Scientist: The starting design is a nanobody against an HTH IS408-type domain-containing protein from Eubacteriales. How does it sit?

Target: MVNYREILRLNSLNYTQRQIAASVHSSRNTIREVLEVAAKAGIEWPLDEAATNEVLLATFYPGWNCQ

Starting nanobody: DVQLVESGGGLVQAGGSLRVSCAASGRIYTLVGMGWFRQAPGKEREFVAAINLFTANTYYADSVKGRFTISRDSAKNTVYLQMNSLKPEDTAVYYCAAARKFPKDLVRRASLYDYWGQGTQVTVSS

Modelled complex:
Amino acid sequence: MVNYREILRLNSLNYTQRQIAASVHSSRNTIREVLEVAAKAGIEWPLDEAATNEVLLATFYPGWNCQ
Amino acid sequence: DVQLVESGGGLVQAGGSLRVSCAASGRIYTLVGMGWFRQAPGKEREFVAAINLFTANTYYADSVKGRFTISRDSAKNTVYLQMNSLKPEDTAVYYCAAARKFPKDLVRRASLYDYWGQGTQVTVSS
């Protein structure tokens, strides 16, 4: 599973998308898409502990995970 | 596909406290924010409070700051409004609202909210 929490955390620390992609072992396109979806939804760091990667996945991609 | 049901309204004397609840059901995993609006007879609907379900950041109208507290349960399907030090001017129908997108600069605008409850009456007697 993509580490959505870590992507958002590292972005809040002003790491570049290339640096984030290397750190979480995801493509730069994945990082860009996650950051765009989160910004449009109003989801930013810091996150409450209840906002797990599983919850973030369901929120970012609801049509993809309802199957 | 999201239903919101308010409860906990009633009659209370000035200076008293009341807690209203909003239970969300349906496709609730799409919700990012929830909030409360109120409408008194002959007045426009006004923002009361809101919470971002992911950051736990809270937002309040100036008229209720320090007296009202918004919170949510850990399952994020129920939101509460604790109303303390109630005044007669707090008398209104209180509406729960929920939004799929919750940018912080727009959370006070009713047009941001996609789903609305039917409201619960709160009456504060002098």

Colleague: Structures and binding effects here are all computed, not measured. Numbering runs sequentially along each chain. In CDR1, binder Tyr29 rests on target Ala58 and Pro62 and hydrogen-bonds through backbone to Thr59, while binder Val32 meets target Ala41 and Ile43. In CDR2, binder Asn52 hydrogen-bonds to target Gly42's backbone. Binder Phe54 lies against target Ile43, Ala51, Val55, Leu56 and Thr59, and shares a backbone hydrogen bond with Asp48, which also forms a salt bridge with the binder's framework Arg72. In CDR3, Lys101 touches target Ala41, and Phe102 bonds to it backbone to backbone.

Scientist: The first trial swaps binder Tyr29 to Gly, Phe54 to Leu and Pro103 to Gly. What happens?

Colleague: Predicted affinity falls, and no reliable pose emerges. Two contacting rings go, along with a proline that grazes target Gly42. Glycines may also loosen the loops, but the swaps can't be judged separately.

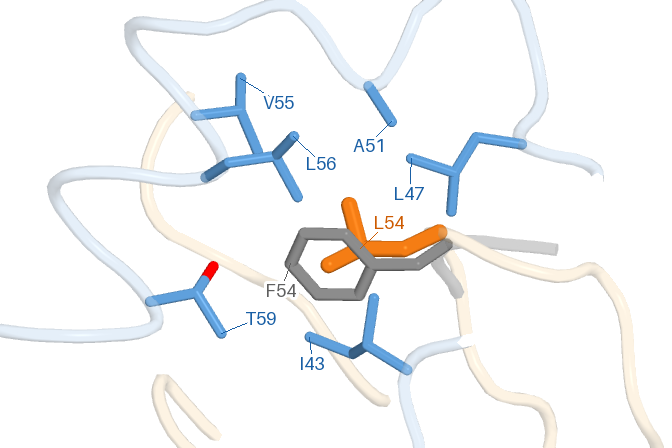
Binder Phe54 to Leu near target Ile43, Val55 and Leu56, with the old side chain gray, the new one orange and target residues blue. In every panel, a dashed line is a polar contact in that particular model; the text goes by what most predictions agree on, which may be fewer bonds.

Scientist: And binder Asn52 to Tyr, Ala56 to Gln and Phe102 to Tyr?

Colleague: That is inferior by the score, with its placement uncertain. Tyrosine might be too bulky to keep Asn52's bond to target Gly42. However, position 102 also borders the target, and only Ala56 has no steady contact, so the cause stays open.

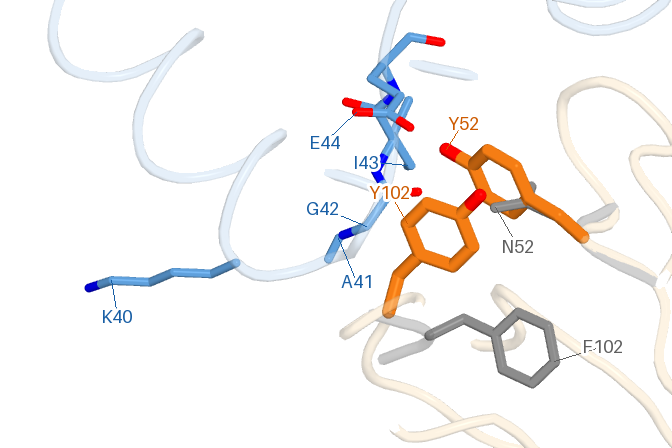
Binder Asn52 to Tyr and Phe102 to Tyr, laid onto the earlier pose near target Ala41, Gly42 and Ile43.

Scientist: What about binder Arg27 to Tyr, Val32 to Leu and Thr55 to Asn?

Colleague: Predicted affinity falls, without a dependable pose. Arg27 only brushes target Cys66, and Thr55 skims target Glu44, Pro46 and Asp48. Val32 sits closer, so leucine could crowd target Ala41 and Ile43, though nothing isolates that swap.

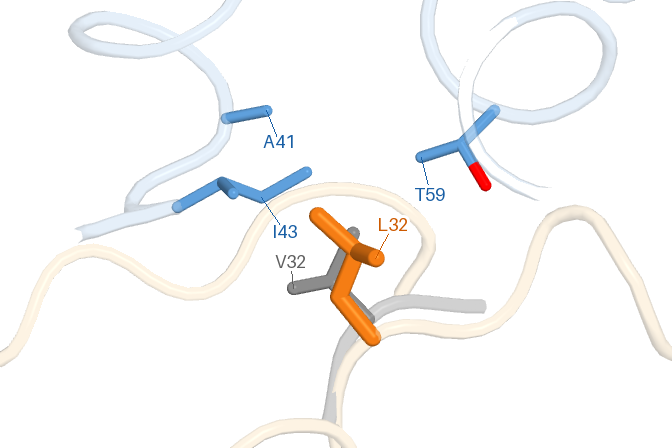
Binder Val32 to Leu beside target Ala41, Ile43 and Thr59.

Scientist: Suppose the only swap is binder Phe54 to Tyr.

Colleague: It is inferior to the start by the score, and the pose becomes unclear. The ring's surroundings on the target are largely nonpolar, so the added hydroxyl probably lacks room or a hydrogen-bond partner.

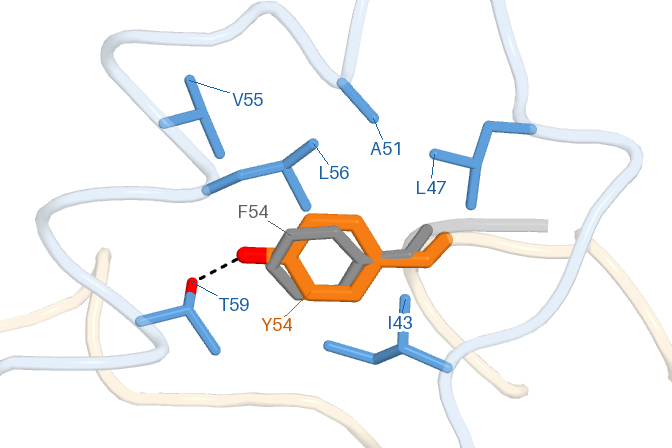
Binder Phe54 to Tyr among target Ile43, Ala51, Val55 and Leu56.

Scientist: How does binder Thr55 to Arg fare?

Colleague: Predicted affinity falls, leaving no trustworthy placement. Arginine might seem suited to target Glu44 and Asp48, but nearby acids don't guarantee a salt bridge. Its charged tip may be hard to accommodate here.

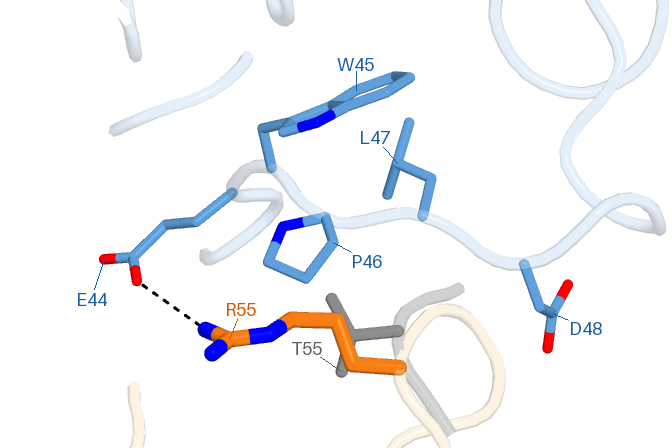
Binder Thr55 to Arg near target Glu44, Pro46 and Asp48.

Scientist: Take binder Asn52 to His, Phe54 to Val and Lys104 to Pro.

Colleague: The result is inferior by the score and has no settled pose. Histidine could disturb the bond to target Gly42, and valine offers less surface than phenylalanine. Lys104 has no steady contact, but proline could reshape CDR3. Any of these may contribute.

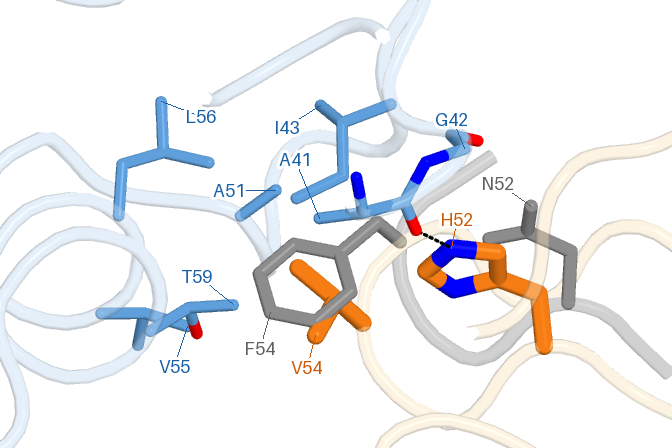
Binder Phe54 to Val and Asn52 to His near target Gly42, Ile43 and Val55.

Scientist: And binder Phe54 to Gln by itself?

Colleague: Predicted affinity falls, with the docking in doubt. A polar amide is probably a poor partner for the hydrocarbon of target Ile43, Val55 and Leu56, which fits the tyrosine result.

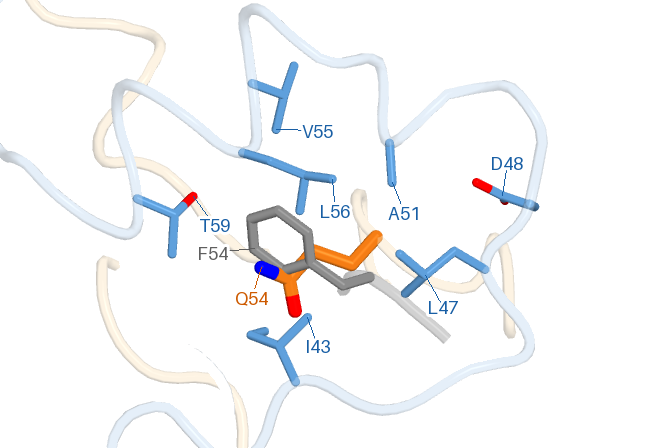
Binder Phe54 to Gln beside target Ile43, Asp48, Val55 and Leu56.

Scientist: What comes of binder Thr30 to Ile, Phe54 to Ile and Lys101 to Tyr?

Colleague: By the score it is inferior, so the start remains the running best. Thr30 grazes target Pro62, Phe54 covers the nonpolar patch and Lys101 leans on target Ala41. Without a reliable new pose, the contacts can't show which swap matters.

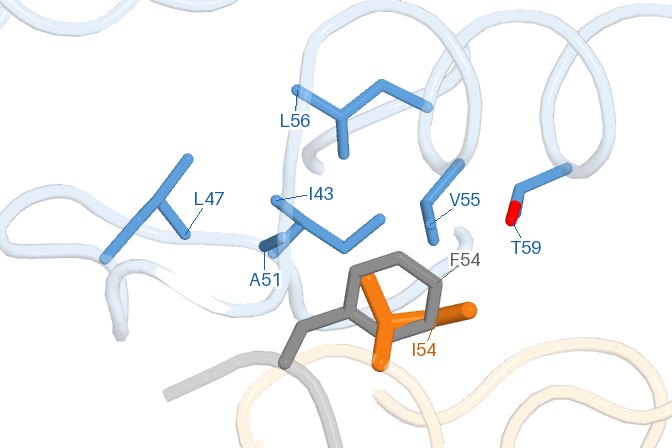
Binder Phe54 to Ile facing target Ile43, Ala51, Val55 and Leu56.

Scientist: What does binder Thr55 to Met do?

Colleague: Predicted affinity rises sharply, and this becomes the running best. Where threonine only skims the surface, methionine settles against target Ile43 and Glu44. Its flexible, uncharged chain probably reaches nonpolar surface that threonine cannot, without the cost of burying a charge like arginine's.

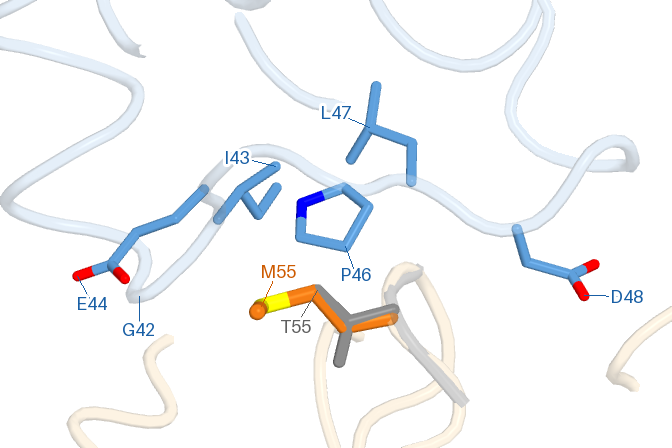
Binder Thr55 to Met near target Ile43, Glu44 and Pro46.

Scientist: Keeping Met55, what about binder Phe54 to Ile, Thr58 to Ile and Phe102 to Leu?

Colleague: This is superior by the score, and all three swaps carry forward. Binder Ile54 keeps the backbone bond to target Asp48 but packs only against Ile43. Binder Leu102 keeps its backbone bond to target Ala41, and position 58 still has no steady contact. Binder Lys104 gains a salt bridge to target Glu44, while binder Arg72 loses its bridge to Asp48 and binder Val32 leaves Ala41.

No single swap earns the credit. Ile54 also appears in an inferior design, so its effect may depend on accompanying residues, including Met55.

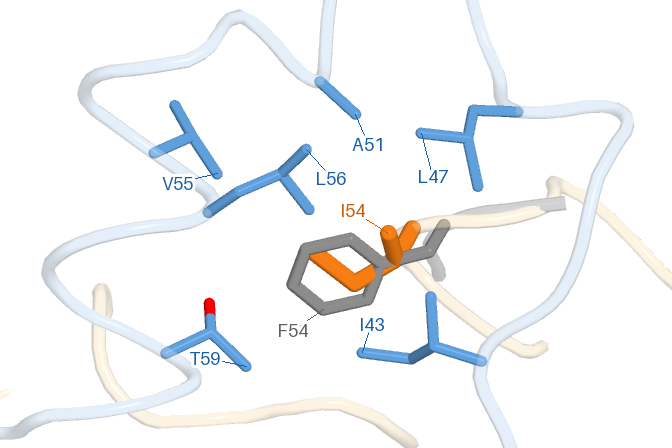
Binder Phe54 to Ile with target Ile43, Ala51, Val55 and Leu56.

Scientist: From that running best, how about binder Lys101 to Thr?

Colleague: Predicted affinity holds about level, so Lys101 stays. Threonine keeps the contact with target Ala41 and adds Lys40. Lysine's charge therefore seems dispensable, and an extra contact need not bring a gain.

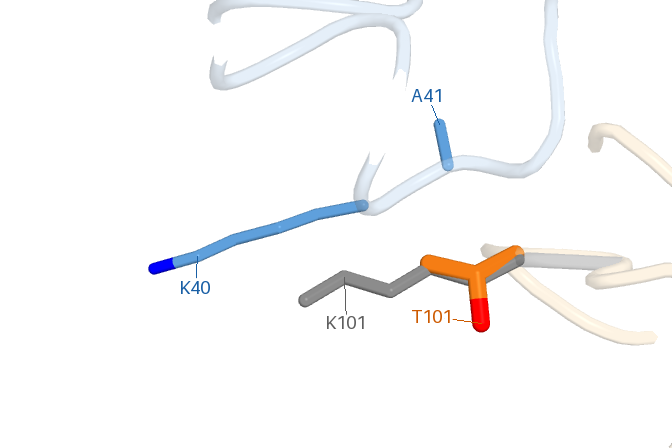
Binder Lys101 to Thr beside target Lys40 and Ala41.

Scientist: And binder Tyr29 to Met?

Colleague: The two are comparable by the score, and Tyr29 remains. Methionine still meets target Ala58 and adds Val55, but the backbone bond to Thr59 goes. The aromatic ring appears unnecessary.

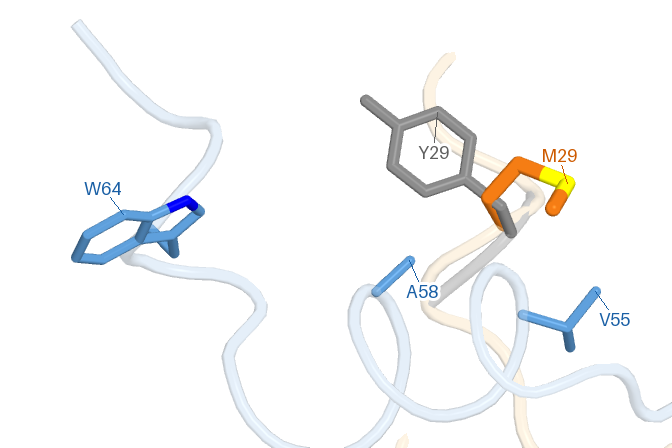
Binder Tyr29 to Met near target Val55, Ala58 and Trp64.

Scientist: Does binder Thr30 to Gln change anything?

Colleague: Predicted affinity hardly moves, so the swap isn't kept. Both residues rest on target Pro62. The bridge from binder Lys104 to target Glu44 disappears, suggesting that it contributes little.

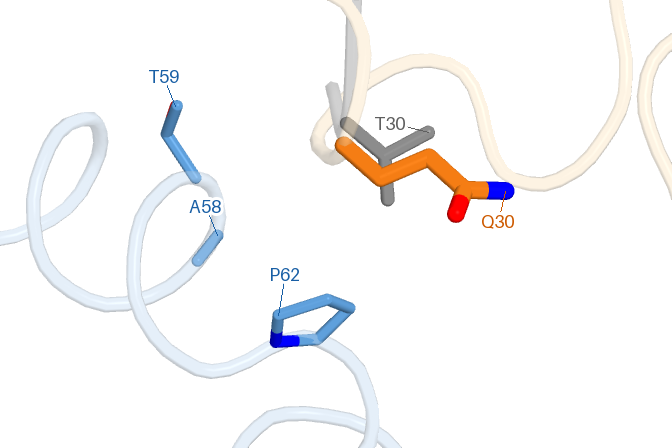
Binder Thr30 to Gln near target Ala58, Thr59 and Pro62.

Scientist: What happens with binder Met55 to Trp?

Colleague: Predicted affinity falls steeply, no credible pose remains, and Met55 stays. The broad, rigid indole probably can't fit where methionine bends against target Ile43 and Glu44. Shape seems to matter as well as hydrophobicity.

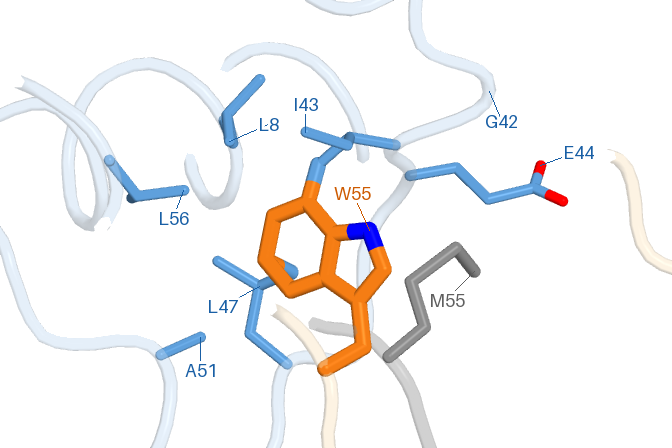
Binder Met55 to Trp near target Ile43, Glu44 and Leu47.

Scientist: And binder Arg27 to Gln?

Colleague: It ties with the running best by the score, more or less, and isn't adopted. Arginine lies against target Trp64, whereas glutamine finds no steady partner, so that contact looks optional.

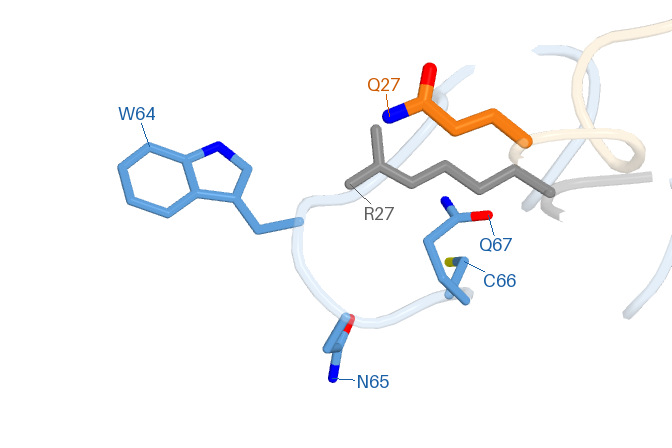
Binder Arg27 to Gln near target Trp64 and Cys66.

Scientist: What about binder Tyr29 to Ser?

Colleague: Predicted affinity is essentially unchanged, and Tyr29 stays. Serine gives up the packing on target Ala58 and the bond to Thr59, merely brushing both. As with methionine, this suggests a tolerant position.

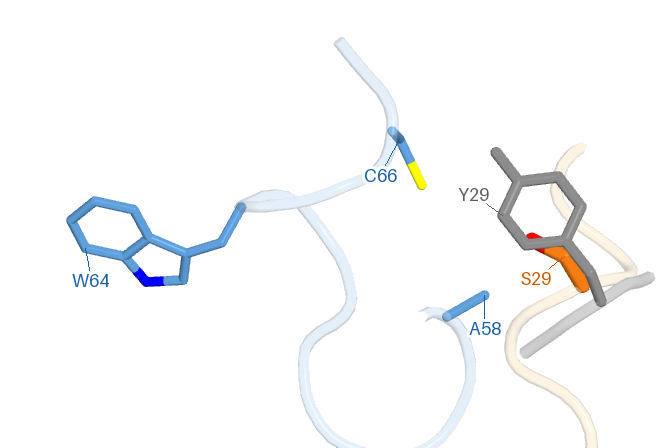
Binder Tyr29 to Ser near target Ala58 and Trp64.

Scientist: Which design is best overall?

Colleague: The one carrying Phe54 to Ile, Thr55 to Met, Thr58 to Ile and Phe102 to Leu. It is far superior to the start by the score, though confidence in its predicted interface is only moderate.

Final nanobody: DVQLVESGGGLVQAGGSLRVSCAASGRIYTLVGMGWFRQAPGKEREFVAAINLIMANIYYADSVKGRFTISRDSAKNTVYLQMNSLKPEDTAVYYCAAARKLPKDLVRRASLYDYWGQGTQVTVSS

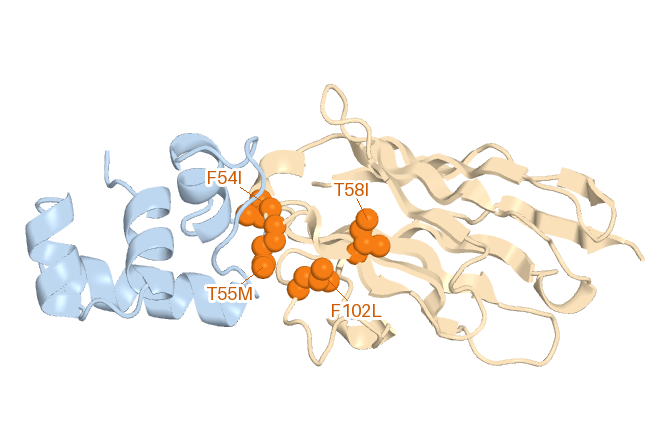
The whole final complex, with the target pale blue, the binder pale orange and side chains that differ from the start as orange spheres.

Scientist: So what does this target want from a binder?

Colleague: The predictions favor nonpolar packing around target Ile43. The clearest preference is slender, flexible methionine at binder position 55, beside a hydrophobic residue at 54, with Val32 also touching Ile43. The best design keeps hydrogen bonds from binder positions 52, 54 and 102 to the backbones of target Gly42, Asp48 and Ala41, though their individual worth is untested. Binder positions 27, 29, 30 and 101 each accept at least one substitution with little predicted effect, and neither salt bridge looks essential. The predictions argue against polar groups at binder position 54, and against arginine's charge or tryptophan's bulk at 55.